# Mutating an antibody Fv against a HigB family toxin

The target was a HigB family toxin from a type II toxin-antitoxin system of Hymenobacter, possibly a single domain of the protein. The site comprised helical surface around Ser24 and Glu31, the N-terminus, and the segments around Asp34 and Arg76.

Target sequence: MVIIKLQPLRDFIAAYPDARASLSQWITTVEQADWGTPNELKSVYPNASLVANDRVVFNISGNRYRLVVLIIYRVRTVFIRFIGPHSAYDQLDVATV

Starting Fv: VH: QVQLVQSGAEVKKPGSSVKVSCKASGGTSPIRSASWVRQAPGQGLEWMGWILAVTEYPNYAQKFQGRVIITADESSNTAYMELNSLKSEDTAVYYCAKPVQKPVKVGGRIRLKTDDIWGQGTMVTVSS VL: DIVLTQTPLSLPVSLGDQASISCRSSQSLLNSNGNTYLHWYLQKPGQSPKLLIYKVSNRASGVPDRFSGSGSGTDFTLKISRVEAEDLGVYFCSQSLSFSAKTFGAGTKLELK

Predicted starting complex, target first:
Amino acid sequence: MVIIKLQPLRDFIAAYPDARASLSQWITTVEQADWGTPNELKSVYPNASLVANDRVVFNISGNRYRLVVLIIYRVRTVFIRFIGPHSAYDQLDVATV
Amino acid sequence: QVQLVQSGAEVKKPGSSVKVSCKASGGTSPIRSASWVRQAPGQGLEWMGWILAVTEYPNYAQKFQGRVIITADESSNTAYMELNSLKSEDTAVYYCAKPVQKPVKVGGRIRLKTDDIWGQGTMVTVSS
Amino acid sequence: DIVLTQTPLSLPVSLGDQASISCRSSQSLLNSNGNTYLHWYLQKPGQSPKLLIYKVSNRASGVPDRFSGSGSGTDFTLKISRVEAEDLGVYFCSQSLSFSAKTFGAGTKLELK
């Protein structure tokens, strides 16, 4: 998949250094993937949540952080929409972020 | 077309250090990752380590842990490998490599095929 | 470390022959995510290595369909249906099951009889 604008993840790692390893592994896995469907993604990330408006939510560093992306499977493209601690995620409208 | 261009051959004494550069050129995307692999004369391939440049996240082979430092500079689009405390056994060609995803159109959809690019190699000779 | 054992180490062929190269891993290369992280590289004489096959059976871009990979768990095979002169060189299997512990097989030299 092609990930658009990685700067938010870099900024998050600067603020939350314990996320570096798990976000780096996530970036590497996604960049090497060729997911054409949500089911193909779920085969690799069974605990990922599929949400309305093509949002997908990943758990990062166990349950400490949430990563929300928008995926356009037809063009193999991933947009970073939100990265943050669980408390900030709980206040979020995931479908519209 | 993206190319990886490495720094030139080096002759080093035992106990010294070497720093090999690997510059990505001819593309529009920054270097995102780089792997380092070496090949002693007449021998096979040996993986040394890898870096994800955007997160500054290196991974080293256990054999080189504590002797190797892999870095990347996105502003210059260059990765580096530094090997310290050189021994004669470190005489090898040192390669950098990175993955490349190539888009292919299939019926109004995009598929991604994996490929890679490798630098030309850098001969490092360690002699007493 | 995961040890990869390639057989044969040297494979003399005539052009047009079928060739088969084996790679055996000291442990399973199947990840819990369902992917198997076994790859094949070709190093032609005087050249850098190049990715040939990734994740057992996927051809890299521009690789002809006369190359095929197969296998599972610990046992893997690369086949060339009809050897051409441009296929000569050293073939390496590689594993990337862990981000920190990648290894290569010793190589198989494909050469003319």

All structures and binding effects were computed, not measured, and could be mistaken. Antibody residues are prefixed VH or VL and numbered sequentially along each chain; unprefixed residues belong to the target. Each variant was built from and compared with the best design so far, called the reference.

## VH Y57W and L112D

VH Tyr57, in CDR-H2, lay against Arg20, Ala21 and Ser24. VH Leu112, in CDR-H3, touched Met1 and Arg76 and made a backbone hydrogen bond to Asp34. Once mutated, the Fv was predicted to bind far less readily. No reliable complex emerged. Extra bulk at VH 57 or a negative charge beside Asp34 could have been responsible.

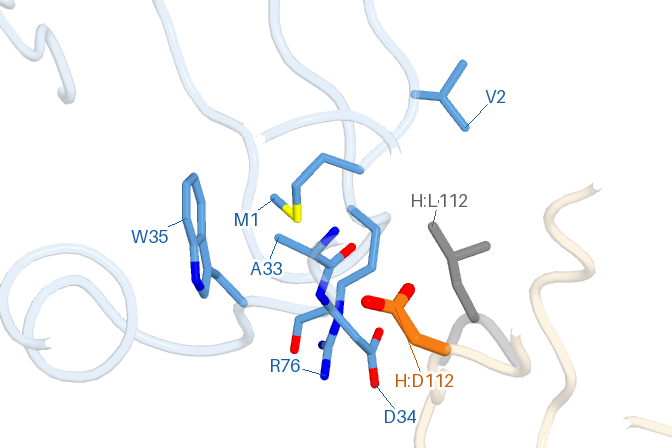
VH L112D overlaid on the earlier pose near Met1, Asp34 and Arg76, with the old side chain gray, the new one orange and target residues blue. Here and below, any dashes link polar atoms that lie close in one sampled model; the text counts only contacts that most of the models share.

## VH V54E and E56G

VH Val54 touched Leu6 and made a backbone hydrogen bond to Arg10, while VH Glu56 grazed Arg20. Relative to the reference, this variant was a much poorer predicted binder. Its placement was uncertain, perhaps because a carboxylate suited the hydrophobic Leu6 poorly.

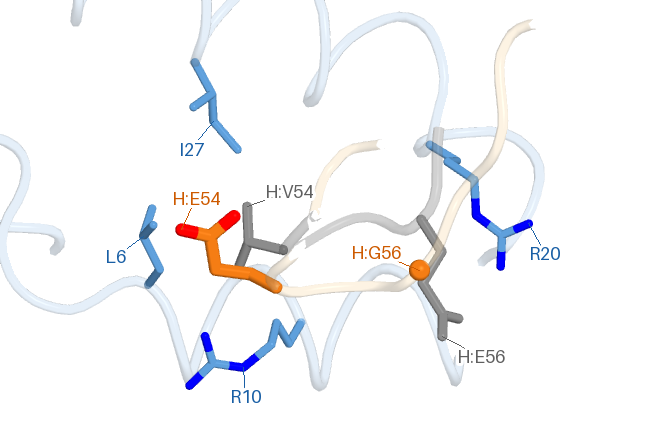
VH V54E and E56G with Leu6, Arg10, Arg20 and Ile27.

## VH L112I and T114H, VL N33D and F99W

VH Leu112 met Met1, Asp34 and Arg76, whereas VH Thr114 had no stable contact. VL Asn33 touched Val44, and VL Phe99 touched Gln25 and Thr28. The modelled result was probably a better binder, and it became the reference.

VH Ile112 kept the Asp34 and Arg76 contacts, VH His114 brushed Glu31 and Gln32, VL Asp33 stayed against Val44, and VL Trp99 rested on Thr28. New hydrogen bonds ran from VH Gln101 and VL Lys55 to the backbones of Met1 and Gln32, respectively. These may have helped, but no single mutation could be credited.

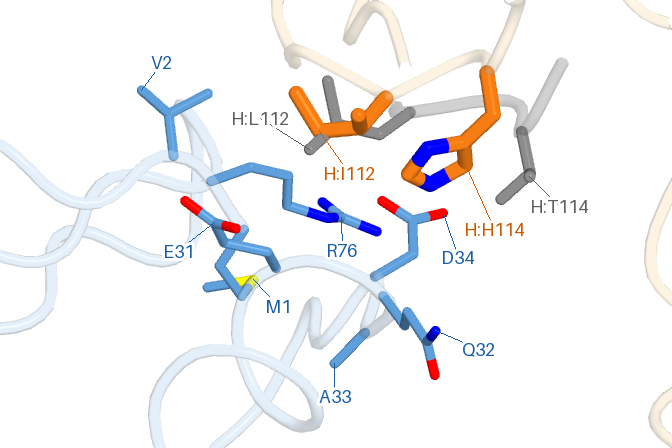
VH L112I and T114H with Met1, Glu31, Gln32, Asp34 and Arg76.

## VH V100T and Q101Y

VH Val100 made no lasting contact, while VH Gln101 hydrogen-bonded to the backbones of Met1 and Glu31. The computed verdict on binding was neutral, so the reference stood. VH Tyr101 lay against Glu31 and Gln32, hydrogen-bonding to the latter, and VH Pro103 reached Val2. Lost contacts from VH Arg32 and VL Lys55 may have offset these gains.

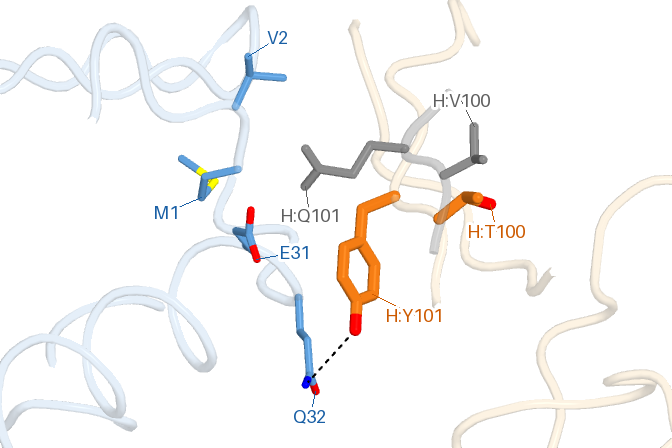
VH Q101Y and V100T with Met1, Val2, Glu31 and Gln32.

## VH Y57L and I112K

VH Tyr57 covered Arg20, Ala21 and Ser24, and VH Ile112 sat against Arg76 while bonding to Asp34. Predicted affinity worsened sharply. No dependable pose was found; removing the ring and placing a positive charge near Arg76 were both plausible causes.

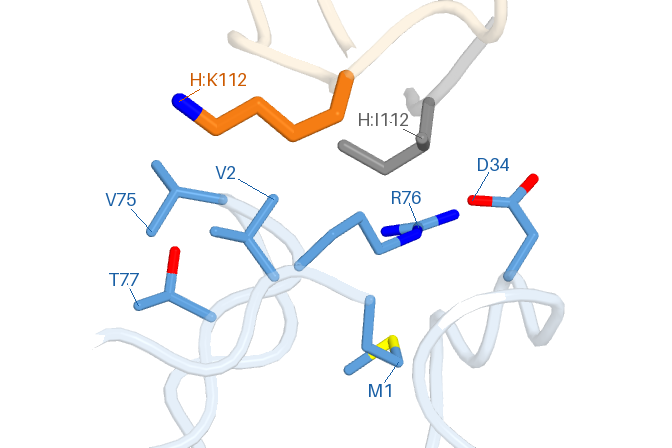
VH I112K with Met1, Asp34, Val75 and Arg76.

## VH Y57T, G108W and R111Y, VL W99T

VH Tyr57 spanned Arg20 to Ser24, VH Gly108 skimmed Arg74, VH Arg111 formed a salt bridge with Asp34, and VL Trp99 touched Thr28. The prediction flagged a loss of affinity.

VH Thr57 hydrogen-bonded to Ser24 but reached no further, and VL Thr99 scarcely met Thr28. VH Trp108 gained a backbone bond to Arg74, and VH Tyr111 leaned on Arg76. However, the salt bridge disappeared, as did CDR-H3 hydrogen bonds to Asp34, Gly36 and Arg76, suggesting a loosened loop.

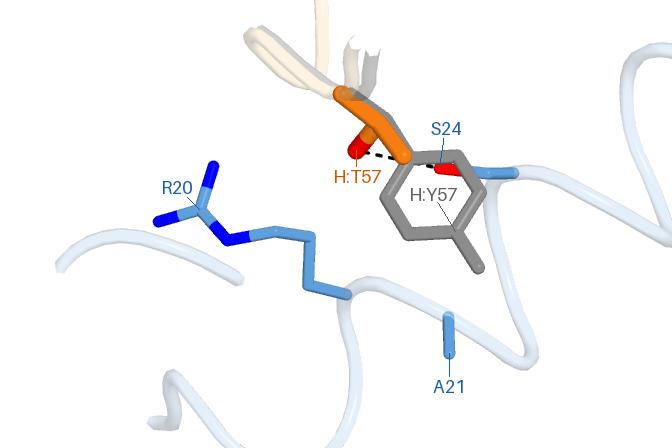
VH Y57T with Arg20, Ala21 and Ser24.

## VH R32G and H114Y

VH Arg32, in CDR-H1, contacted Leu6, bonded to the Ile3 backbone and paired with Glu31. VH His114 only brushed Glu31 and Gln32. This variant was expected to bind about as before and was not retained. VH Gly32 lost those contacts, but VH Tyr114 hydrogen-bonded to the backbone from Glu31 to Ala33, possibly compensating.

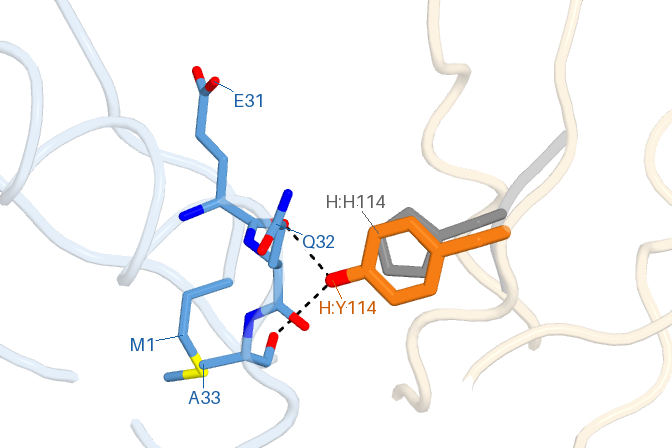
VH H114Y with Met1, Glu31, Gln32 and Ala33.

## VH Q101G and D115G

VH Gln101 bonded to the Met1 and Glu31 backbones; VH Asp115 had no persistent contact. Compared with the reference, the pair made a poorer predicted binder. Neither glycine engaged the target, and CDR-H3 lost its hydrogen bonds to Asp34, Gly36 and Arg76. Glycine allows many backbone conformations, so the loop may have become too flexible.

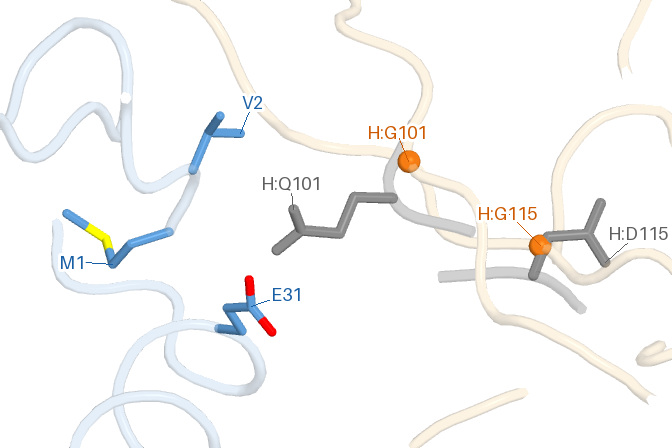
VH Q101G and D115G with Met1, Val2 and Glu31.

## VH Y57D and H114N

VH Tyr57 rested on Arg20, Ala21 and Ser24, with VH His114 at the fringe of Glu31 and Gln32. The model indicated a probably much worse binder. VH Asp57 touched Arg20 and hydrogen-bonded to Ser24 but missed Ala21, and VH Asn114 made no steady contact. A small charged group seemed a poor substitute for a broad ring.

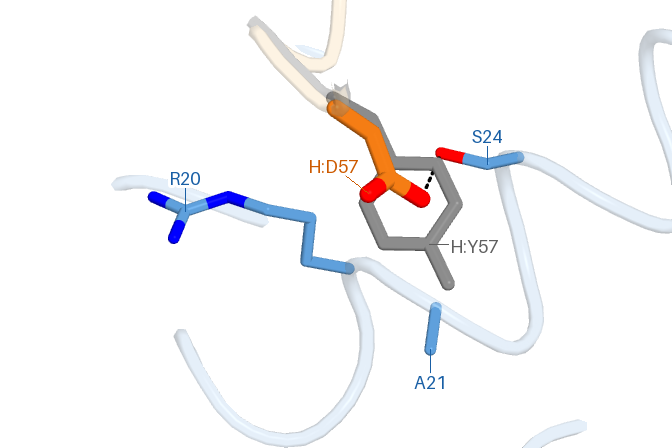
VH Y57D with Arg20, Ala21 and Ser24.

## VH L52Y and Y57V

VH Leu52 touched Ser24 and Ile27, along the same helix as VH Tyr57. The predicted verdict was strongly unfavorable. VH Tyr52 lay against Ile27 and Thr28 and bonded to Glu31, while VH Val57 kept Arg20 and Ser24 but lost Ala21. VH Ile112 also lost its bond to Asp34, so the new ring may have shifted the Fv.

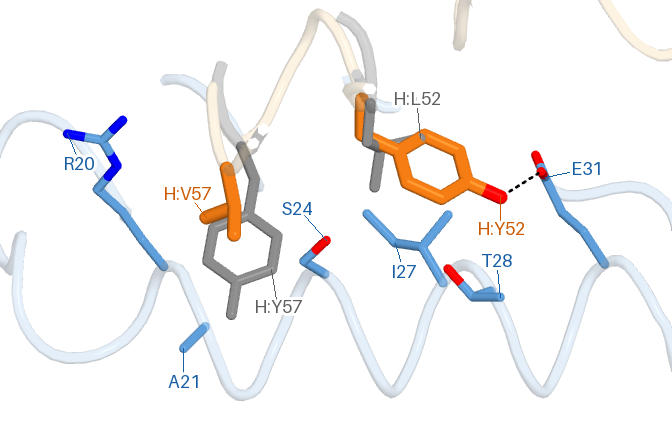
VH L52Y and Y57V with Arg20, Ala21, Ser24, Ile27, Thr28 and Glu31.

## VH L52H, Q101R and R111Y, VL D33S

VH Leu52 met Ser24 and Ile27, VH Gln101 bonded to Met1 and Glu31, VH Arg111 paired with Asp34, and VL Asp33 touched Val44. Computed affinity fell steeply.

VH His52 bonded to Glu31, VH Arg101 merely touched it, and VL Ser33 grazed Ser43 and Val44. VH Tyr111 again gave up Asp34 for Arg76, and the same CDR-H3 hydrogen bonds vanished. The repetition suggested that the salt bridge helped seat the loop.

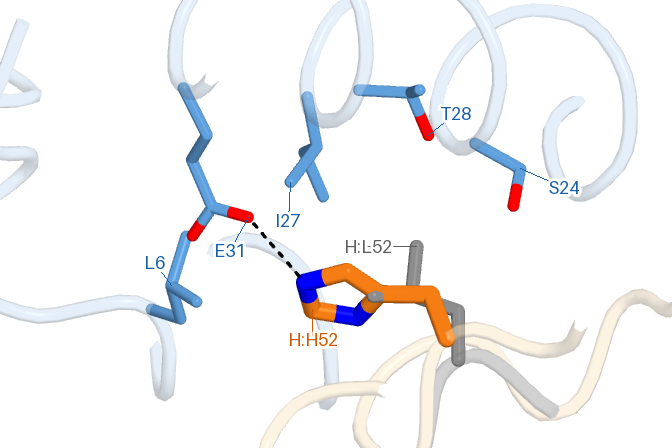
VH L52H with Leu6, Ser24, Ile27, Thr28 and Glu31.

## VH Q101Y, VL S100D

VH Gln101 bonded to the Met1 and Glu31 backbones, and VL Ser100, in CDR-L3, had no stable contact. The prediction pointed to an affinity gain, and both mutations entered the reference.

VH Tyr101 settled against Glu31 and Gln32, VH Pro103 reached Val2, and VH Ile112 added contact with Met1 and Asp34. VL Asp100 made no lasting contact. Because Q101Y had been neutral alongside VH V100T, the accompanying mutation seemed to matter, although the contacts did not clearly show why.

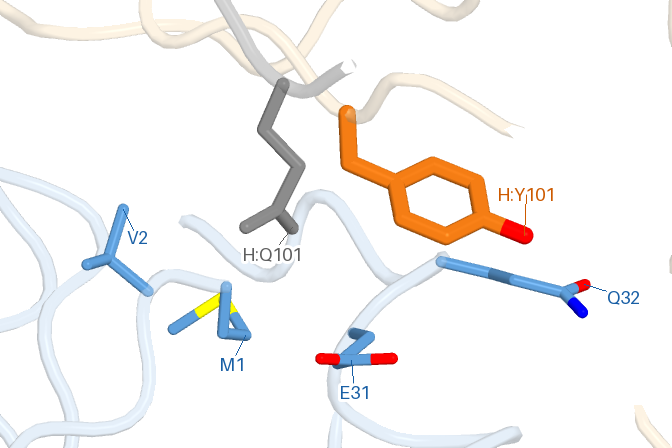
VH Q101Y with Met1, Val2, Glu31 and Gln32.

## VH E56G and P58T

These positions flanked VH Tyr57: VH Glu56 grazed Arg20, and VH Pro58 had no steady contact. The mutated Fv was predicted to bind more readily and became the reference. Contacts were essentially unchanged and offered no explanation, though CDR-H2 may have adopted a less strained shape. The result also cast suspicion on V54E in the earlier variant containing E56G.

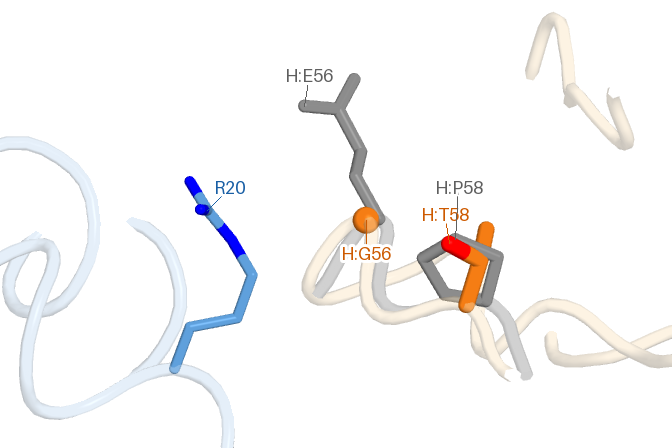
VH E56G and P58T with Arg20.

## VH W50H, Y101F, P103D and I112L

VH Trp50 skimmed Thr28, VH Tyr101 covered Glu31 and Gln32, VH Pro103 touched Val2, and VH Ile112 met Met1, Asp34 and Arg76. Against the reference, this was a poorer predicted binder.

VH His50 lost contact, VH Phe101 kept only Gln32, and VH Leu112 shifted to Gln32 and Asp34. Salt bridges formed from VH Asp103 to Arg76 and from VH Arg109 to Glu40. They apparently could not repay the lost packing and the broken backbone pairing of VH Ile110 with Arg74.

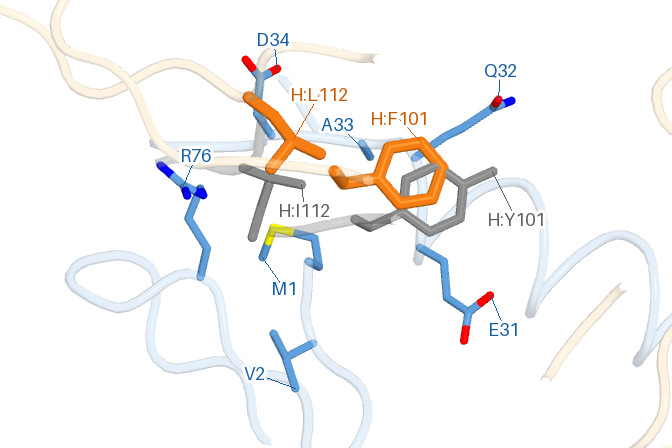
VH I112L and Y101F with Met1, Glu31, Gln32, Asp34 and Arg76.

## VH G56Q, Y57I, R109W and H114T

VH Gly56 and VH Tyr57 adjoined Arg20, VH Arg109 lay against Arg74 near the like-charged Arg76, and VH His114 now bonded to the Gln32 backbone. The computed outcome was probably a far worse binder. Without a trustworthy pose the cause stayed unclear, although losing VH Tyr57 fitted the earlier pattern.

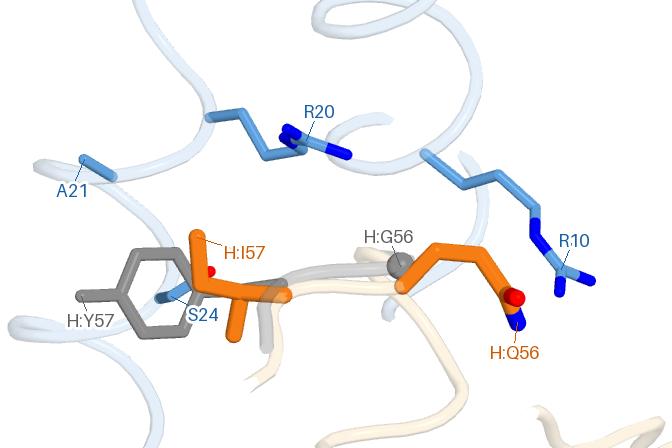
VH Y57I and G56Q with Arg10, Arg20, Ala21 and Ser24.

## VH L52K, VL D33Y

VH Leu52 touched Ser24 and Ile27, and VL Asp33 touched Val44. The modelled verdict was neutral, leaving the reference unchanged. VH Lys52 lay along Ile27, bonded to Thr28 and paired with Glu31, while VL Tyr33 kept Val44. VH Arg32 lost its own salt bridge to Glu31, so one ion pair seemingly just replaced another.

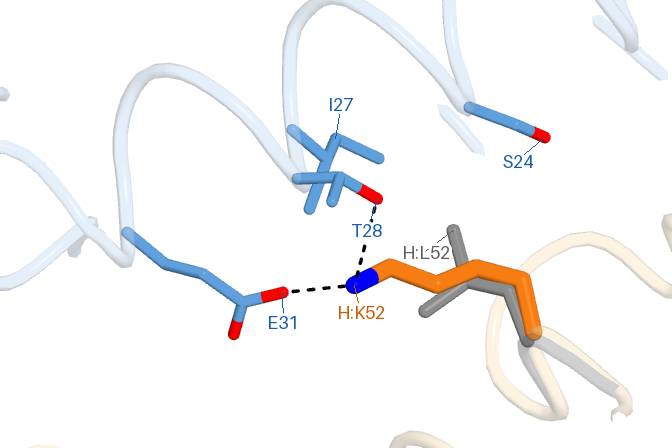
VH L52K with Ser24, Ile27, Thr28 and Glu31.

## VH T55I and Y57L

VH Thr55 touched Ile13 and hydrogen-bonded to Arg20 and Ser24, both covered by VH Tyr57. Expected affinity dropped markedly. VH Ile55 touched Ile13, Arg20 and Ile27 but made neither hydrogen bond, VH Leu57 hardly reached the helix, and VH Leu52 lost Ile27. Added hydrophobic contact apparently could not replace the hydroxyl and the ring.

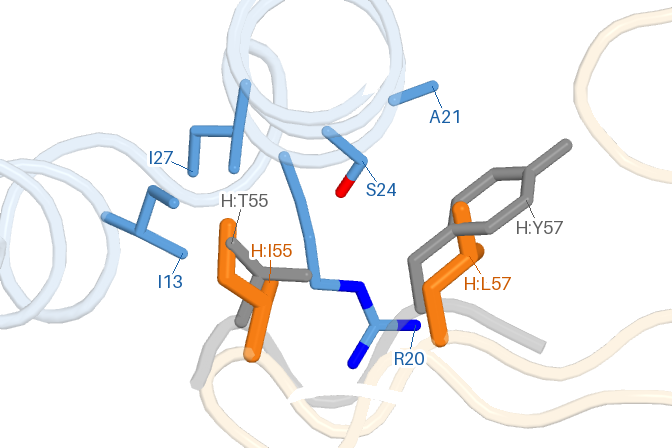
VH T55I and Y57L with Ile13, Arg20, Ala21, Ser24 and Ile27.

## What the target favored

The best design carried VH E56G, P58T, Q101Y, L112I and T114H with VL N33D, F99W and S100D. It was predicted to bind far better than the starting Fv, through a confidently modelled interface.

Final Fv: VH: QVQLVQSGAEVKKPGSSVKVSCKASGGTSPIRSASWVRQAPGQGLEWMGWILAVTGYTNYAQKFQGRVIITADESSNTAYMELNSLKSEDTAVYYCAKPVYKPVKVGGRIRIKHDDIWGQGTMVTVSS VL: DIVLTQTPLSLPVSLGDQASISCRSSQSLLNSDGNTYLHWYLQKPGQSPKLLIYKVSNRASGVPDRFSGSGSGTDFTLKISRVEAEDLGVYFCSQSLSWDAKTFGAGTKLELK

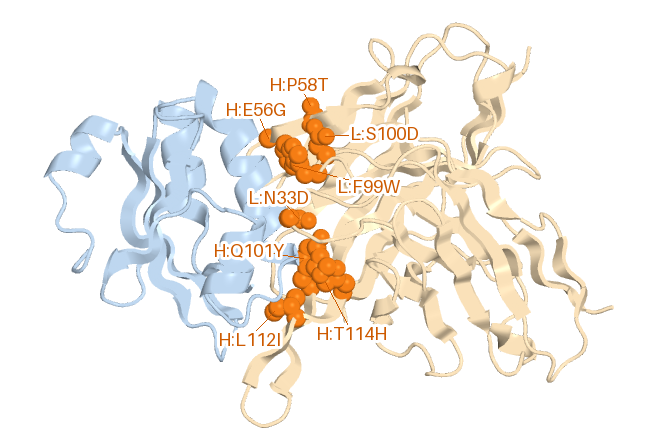
The final complex, with the target pale blue, the Fv pale orange and side chains differing from the start as orange spheres.

On the helical face, the predictions favored tyrosine at VH 57 across Arg20, Ala21 and Ser24. Every variant replacing it fared worse, though each carried other mutations. They also favored a small hydrogen-bonding residue at VH 55, valine at VH 54 against Leu6, and leucine or a flexible lysine, rather than a ring, at VH 52. An aromatic at VL 99 covered Thr28.

In CDR-H3, they favored tyrosine at VH 101 beside Glu31 and Gln32, arginine at VH 111 facing Asp34, and an uncharged, hydrophobic residue at VH 112. The backbone hydrogen bonds from VH 110 and VH 112 to Arg74, Arg76 and Asp34 appeared worth preserving. The predictions argued against charges at VH 54 or VH 112, glycines at VH 101 and VH 115 together, and new salt bridges gained at the expense of packing and backbone pairing.